# Nanobody mutations against a BppU N-terminal domain-containing protein

Target, from a Gammaproteobacteria bacterium: MASCAEEIHVGDIGTVFRIALTDCDVAVDLTGATTLEIIFLKPDATSVTKTATLFGVATDGVIQYSTIADDLDTAGIWKMQAKITLPTGTWSSDVEKFRVYTNLV

Starting nanobody (VHH): QVQLQESGGGLVQAGGSLRLSCVASGRGYRIDRAVWFRQAPGKERKFVAAIEDGVTNYAESVKGRFTISRDNAKNTVHLQMNSLKPEDTAVYYCHSLRDYDLEGYWGKGTQVTVSS

In silico complex, binder last:
């Protein structure tokens, strides 16, 4: 998880996921990227791919996605990975895990 | 070559119980995330239960009847199926995924048949 440690709950809207892309600890320059995507793998083994946007400037190598209704629909362990298309090729981040918690009611 | 092998399937009367097992072998592979799916003839493969980092998830249709668990010493995942119903009849598949993968390994399946 590239964000601060706040607990995420089923049904949260506006949760921001940020992924910093690095190559040997150097930010990947996203200038000219044709696609910016985050793949989410849900606890029930389904996956969804979301279009991400830059956070900050392209040379920082950070992309983000803010959740909307029905995005965070399953409690449990989720995985995410960035996938970027650049003029030079397709790049994938390391896979990260995060937990989504159930609500009291 | 990593292989997953399911076992424990069979024919059982409605209301009965079965315990499925999934064992991984090859290349020192350790099960991190495991998911059970099932597929009835002519239907899509459906999620049944998952376990990762001690956190479990269940399809609504099996909550309270099925229990997924993991035996790390034997590199094995189990699915305890109680109060079985005819609609639980399917081929049950084990799927395992490592932390750094989005694609994993599938077993070949074990048939469960629940008679009325």
């Amino acid at each position: 998880m590239a964000s601060c440690a706040e607990e995420i709950h089923v049904g949260d809207i506006g949760t921001v996921f940020r992924i910093a892309l690095t190559d040997c600890d150097v930010a990947v320059d996203l200038t000219g990227a044709t696609t910016l995507e985050i793949i989410f793998l849900k606890p029930d083994a389904t996956s969804v791919t979301k279009t991400a946007t830059l956070f900050g400037v392209a040379t920082d190598g950070v992309i983000q996605y803010s959740t909307i209704a029905d995005d965070l629909d399953t409690a449990g362990i989720w995985k995410m990975q960035a996938k970027i298309t650049l003029p030079t090729g397709t790049w994938s981040s390391d896979v990260e895990k995060f937990r989504v918690y159930t609500n009291l009611v | 070559q990593v292989q997953l092998q399911e076992s424990g399937g069979g024919l059982v009367q409605a209301g009965g119980s079965l315990r499925l097992s999934c064992v991984a072998s090859g290349r020192g592979y350790r099960i991190d995330r495991a998911v059970w799916f099932r597929q009835a003839p002519g239907k899509e493969r459906k999620f049944v239960a998952a376990i990762e980092d001690g956190v479990t998830n269940y399809a609504e249709s099996v909550k309270g009847r099925f229990t997924i668990s993991r035996d790390n010493a034997k590199n094995t995942v189990h699915l305890q199926m109680n109060s079985l119903k005819p609609e639980d009849t399917a081929v049950y598949y084990c799927h395992s995924l490592r932390d750094y993968d989005l694609e994993g390994y599938w077993g070949k399946g074990t048939q469960v048949t629940v008679s009325s």

The site combines target strand residues, including I77, K79, V95's neighbor K97 and the nearby R99, with loop residues such as P43, D44 and V95. The binder's CDR2 and CDR3 offer acidic side chains to the lysines, CDR1 hydrogen-bonds to the target backbone, and framework residues F37 and F47 rest on target A45 and D44.

All structures and binding outcomes are computed, with no affinity measurements behind them. Numbering is sequential along each chain and follows no antibody scheme. Every mutation is in the binder, and each design is compared with its parent, the best design so far.

## L97D+D99G

In CDR3, L97 packs on target K79, while D99 forms salt bridges with target K79 and K97 and a backbone hydrogen bond to K79. The design underperforms in silico and has no reliable pose. Lost packing or a more flexible loop could be responsible, but the mutations cannot be separated.

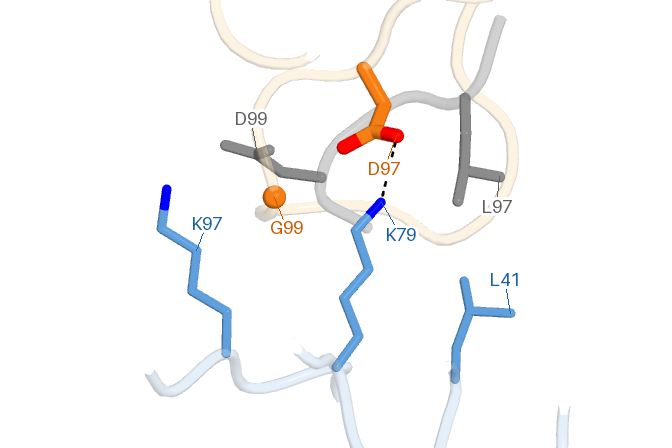
L97D+D99G near target L41, K79 and K97, with old side chains gray, new ones orange and target residues blue. Dashes in these pictures mark polar contacts in a single prediction; the text counts only contacts that most of the models share.

## L102E

CDR3 residue L102 lies against target V95. Glutamate here is predicted to be harmful, and the binding mode becomes uncertain. A charged group is probably a poor partner for valine's nonpolar surface.

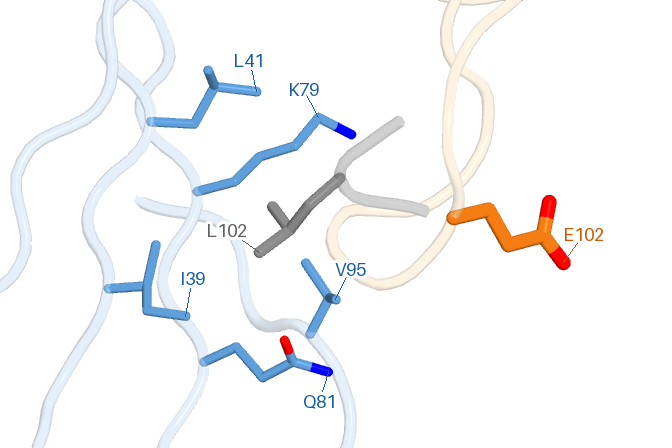
L102E laid onto the parent's pose, with target I39, L41, K79, Q81 and V95.

## D99W

Binder D99, which pairs with both target lysines, becomes a large aromatic residue. The design ranks lower and cannot be placed with confidence. Tryptophan may be too bulky for this polar spot, and it also removes a negative charge.

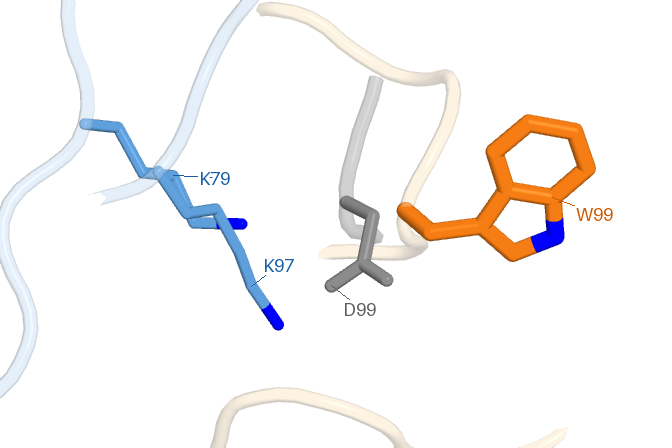
D99W laid onto the parent's pose beside target K79 and K97.

## L97G+Y100R

Binder L97 rests on target K79, and Y100, also in CDR3, grazes target V95. Together the mutations are expected to hurt. No dependable complex emerges, and either the missing leucine or the added positive charge near the lysines might explain why.

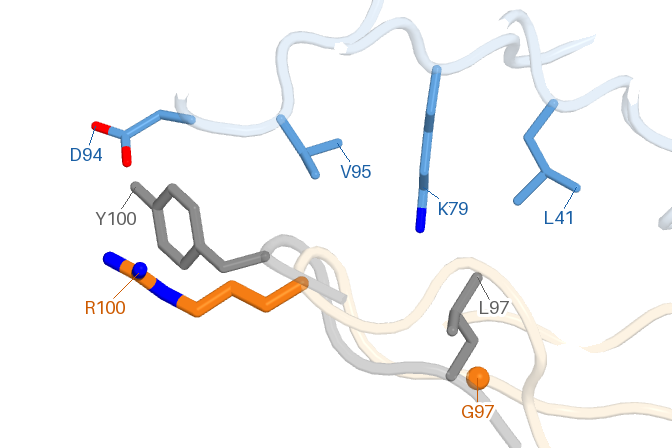
L97G+Y100R with target L41, K79, D94 and V95.

## R98K

R98 in CDR3 only brushes target K79. Lysine is predicted to be harmless, though no better, and the parent is retained. The new residue makes no persistent target contact, consistent with a conservative change at a peripheral position.

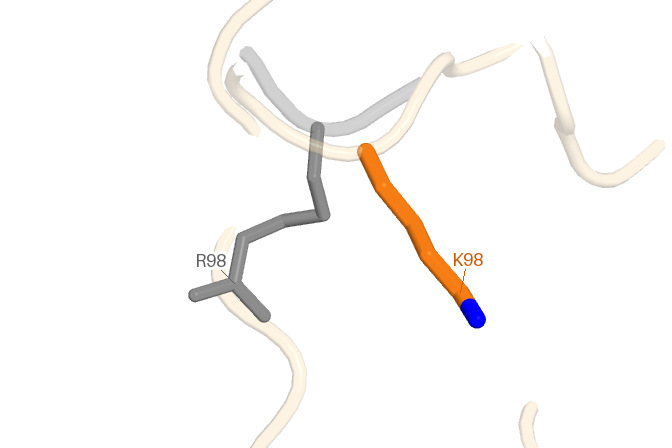
R98K, with no target residue near enough to draw.

## R33D+D53S

CDR1 residue R33 hydrogen-bonds to the backbone of target K42 and P43, and CDR2 residue D53 forms a salt bridge with target K97. The design is predicted to bind more weakly, and its pose is unresolved. Aspartate cannot replace arginine's hydrogen-bond donors, and serine cannot form a salt bridge, so either could contribute.

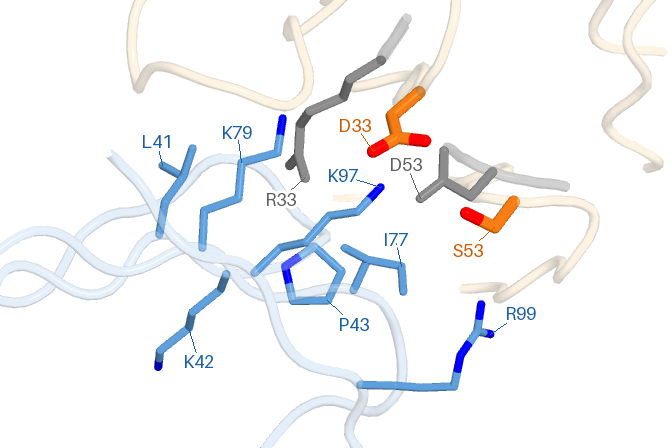
R33D+D53S with target residues including K42, P43, K79 and K97.

## V35I

V35 in CDR1 makes marginal contact with target A45. The isoleucine design underperforms in silico. With no trustworthy pose to inspect, the contacts do not explain the cost of this small addition.

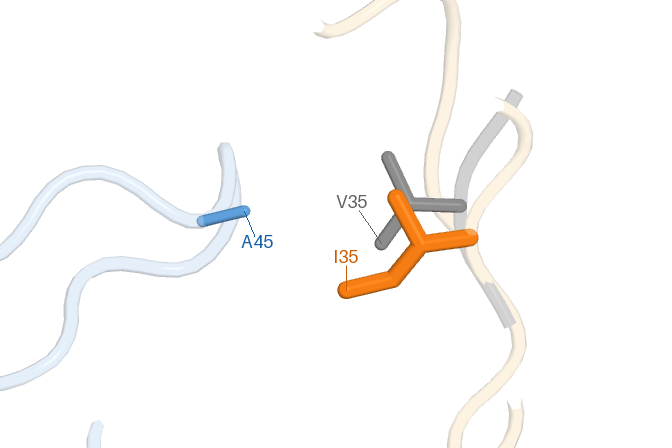
V35I beside target A45.

## N57V

In CDR2, N57 packs on target P43 and hydrogen-bonds to the backbone of A75. The valine design ranks far higher and becomes the parent.

V57 itself only skims target P43, T74, A75 and G76. Elsewhere, binder R33 trades its hydrogen bond to target P43 for one to the I77 backbone, R98 gains a backbone hydrogen bond to target K79, and L102 now packs on that lysine. A compact nonpolar residue may let the whole interface seat better.

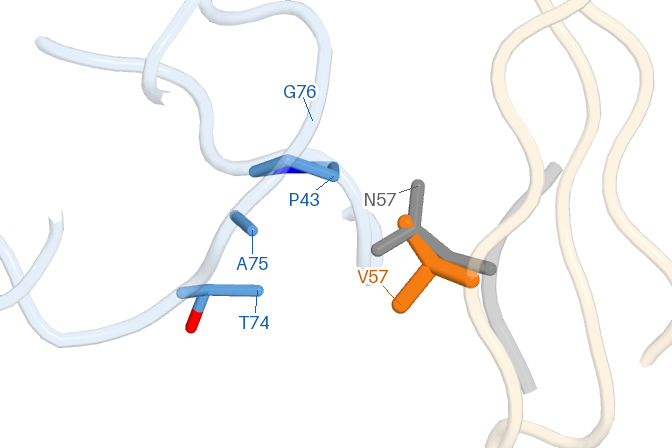
N57V with target P43, T74, A75 and G76.

## D99S

In the new parent, D99 has a backbone hydrogen bond to target K79, plus packing and a salt bridge with target K97. Serine leaves the ranking essentially unchanged and is not adopted.

S99 keeps the backbone bond and hydrogen-bonds to target K97. Binder D32 picks up a salt bridge to that lysine, and Y100 packs on target V95. The charge at position 99 therefore seems replaceable when another acid can step in.

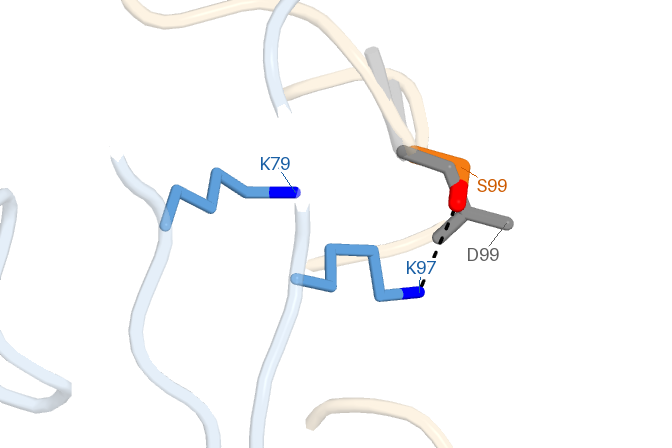
D99S beside target K79 and K97.

## L102E in the N57V background

Binder L102 now packs against target L41, K79, Q81 and V95. Glutamate is expected to hurt here as well.

E102 holds no lasting contact. Binder L97 and R98 lose their interactions with target K79, and R33 switches from the I77 backbone back to P43. Despite the nearby lysine, this patch appears to prefer a hydrophobic side chain.

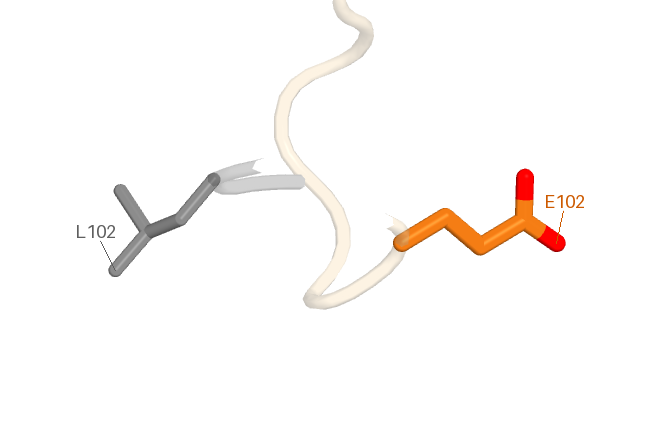
L102E, with the parent laid onto the new pose and no target residue close enough to show.

## D99S+Y100E

Binder D99 engages both target lysines, while Y100 lightly touches target K79 and V95. The pair outperforms the parent in silico and is carried forward.

S99 retains the backbone bond to target K79, E100 merely grazes V95, and binder D32 gains salt bridges to target K79 and K97. Since D99S alone made no difference, Y100E probably supplies the gain, though it may need the serine. It could act by restoring negative charge to the loop while D32 pairs with the lysines.

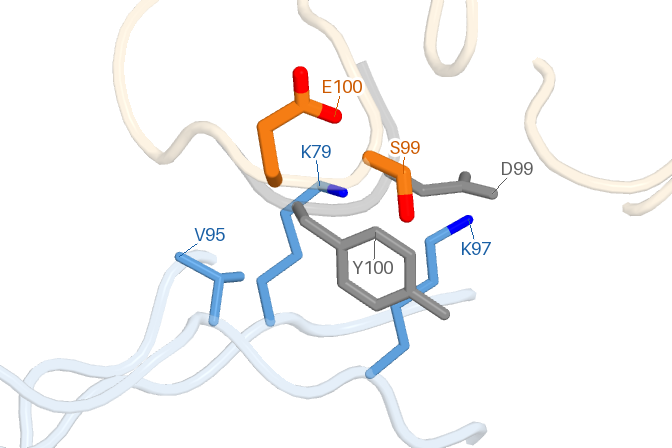
D99S+Y100E with target K79, V95 and K97.

## R33Y

Binder R33 hydrogen-bonds to the backbone of target K42 and I77 and packs on P43. Tyrosine ranks level with it, so arginine stays.

Y33 bonds to the backbone of target K42, P43 and A45 and packs on P43, A45 and K79. Binder V57 and L97 gain packing on target P43 and L41, respectively. However, target K79 loses its salt bridge with binder D32 and its backbone bonds with R98 and S99. The gains and losses plausibly cancel.

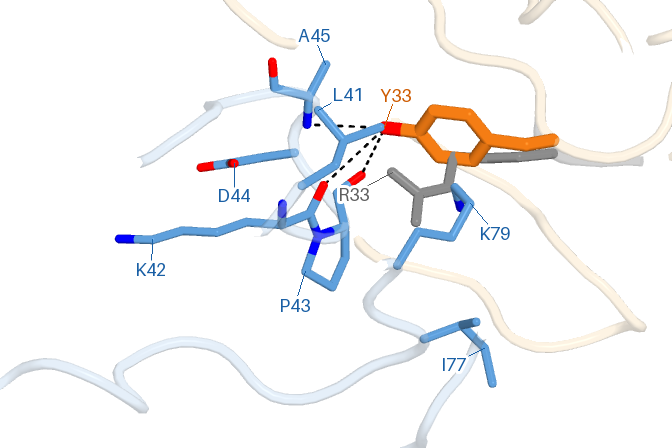
R33Y among target residues including K42, P43, A45, I77 and K79.

## R33S+E52N

Binder R33 holds the target backbone, while E52 in CDR2 packs on target I77 and forms salt bridges with K79 and K97. The design is predicted to bind much more weakly and finds no convincing pose. Serine probably lacks the reach of arginine or tyrosine, and asparagine lacks the charge, but their shares of the loss are unknown.

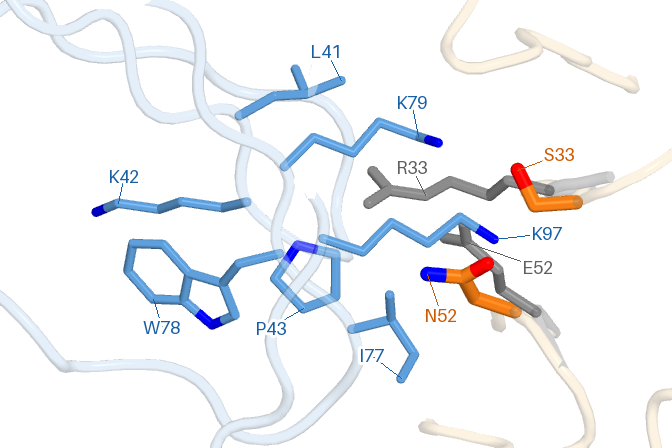
R33S+E52N laid onto the parent's pose, with target residues including K42, P43, I77, K79 and K97.

## L97A

Binder L97 packs on target K79. Shortening it to alanine is predicted to be harmful.

A97 scarcely reaches the lysine. Binder R33 loses its P43 packing and I77 bond and sits close to the like charge of target K79, which loses its salt bridge with D32. New contacts between binder S99 and target K97 do not compensate. Leucine may help hold K79 in place.

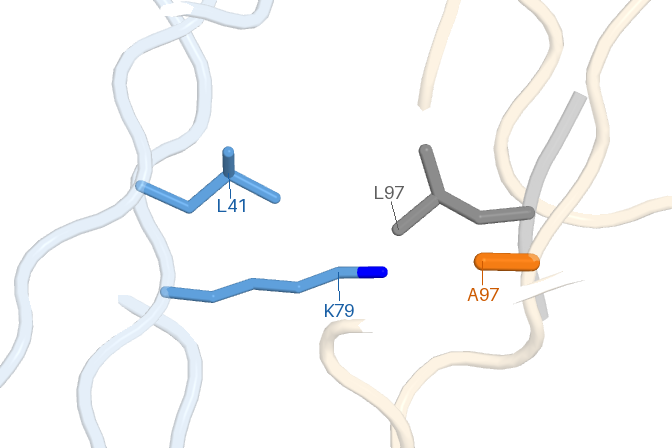
L97A with target L41 and K79.

## V57T+L97Y

Binder V57 skims target P43, A75 and G76, and L97 rests on target K79. The design ranks far lower, with no well-defined pose. Threonine brings back polarity at position 57 and tyrosine may crowd the lysine, but neither is tested alone.

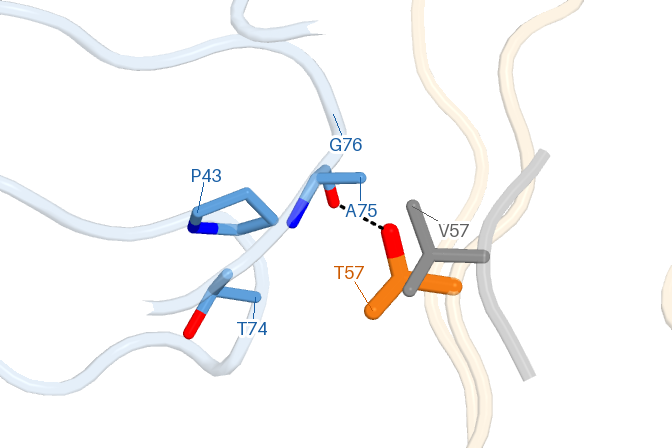
V57T with target P43, T74, A75 and G76.

## V35L

In this parent, V35 makes only faint contact with target P43. Leucine is predicted to be very helpful, and the design becomes the parent.

L35 packs on target D44. Binder R33 regains its hydrogen bond to the P43 backbone and V57 packs on that proline, although F37 loses its packing on target A45. Leucine branches farther from the backbone than isoleucine, which may suit this loop better, though V35I was tried in a different parent.

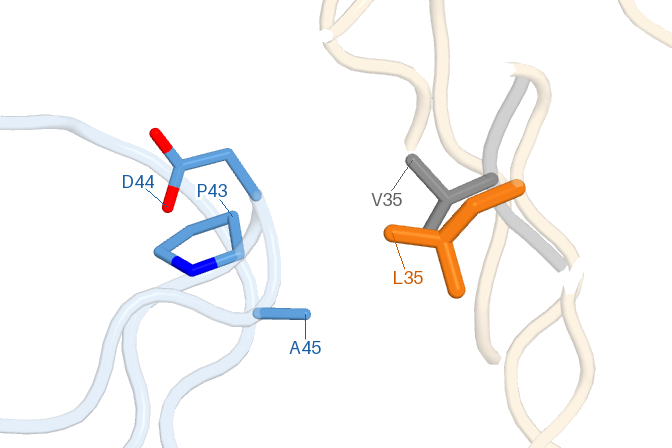
V35L with target P43, D44 and A45.

## R98I

Binder R98 makes a backbone hydrogen bond to target K79. The isoleucine design underperforms in silico and is set aside.

I98 has no consistent target contact, binder S99 loses its own backbone bond to K79, and L102 slips off target Q81. Unlike the lysine tolerated earlier, a β-branched residue may distort the CDR3 backbone.

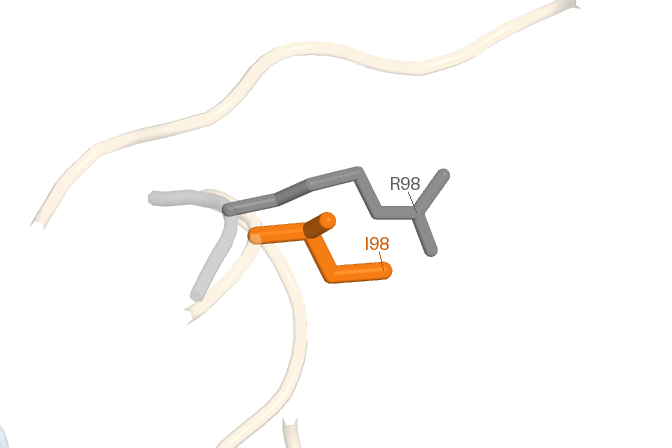
R98I, with no target residue within drawing range.

## The best design

The best design carries V35L+N57V+D99S+Y100E. It ranks far higher than the starting nanobody, and its interface is predicted with confidence.

Final sequence: QVQLQESGGGLVQAGGSLRLSCVASGRGYRIDRALWFRQAPGKERKFVAAIEDGVTVYAESVKGRFTISRDNAKNTVHLQMNSLKPEDTAVYYCHSLRSEDLEGYWGKGTQVTVSS

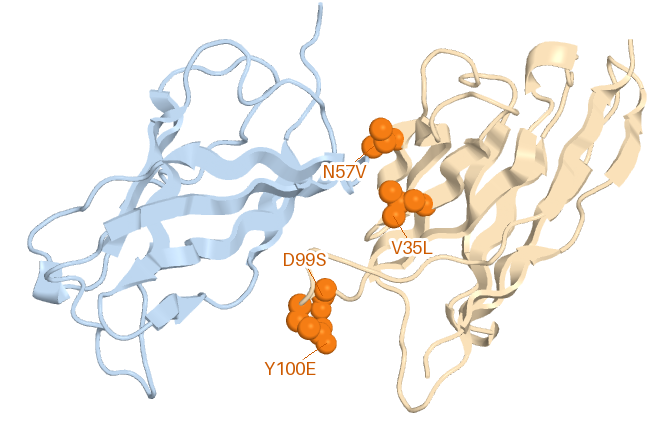
The final complex, with the target pale blue, the binder pale orange and side chains that differ from the start as orange spheres.

## What the predictions favor

The models favor binder acids around the target's lysines: D32 pairs with K79 and K97, and E52 and D53 with K97. Target K79 also takes backbone hydrogen bonds from binder R98 and S99. Position 99 accepts a small polar residue, and glutamate at 100 is favored alongside that serine.

Around the target's P43–D44 loop, the predictions favor leucine at binder position 35, valine at 57 and a long hydrogen-bond donor at 33, either arginine or tyrosine. Binder F47 packs on target D44, and V55 on target I77 and R99. Leucine is preferred at binder position 97, beside target K79, and at 102, where it covers target I39, L41, K79, Q81 and V95.

The predictions argue against glutamate at binder position 102, tryptophan at 99, alanine at 97, and isoleucine at 35 or 98. Removing E52 or D53 also looks risky, although each was changed only together with R33.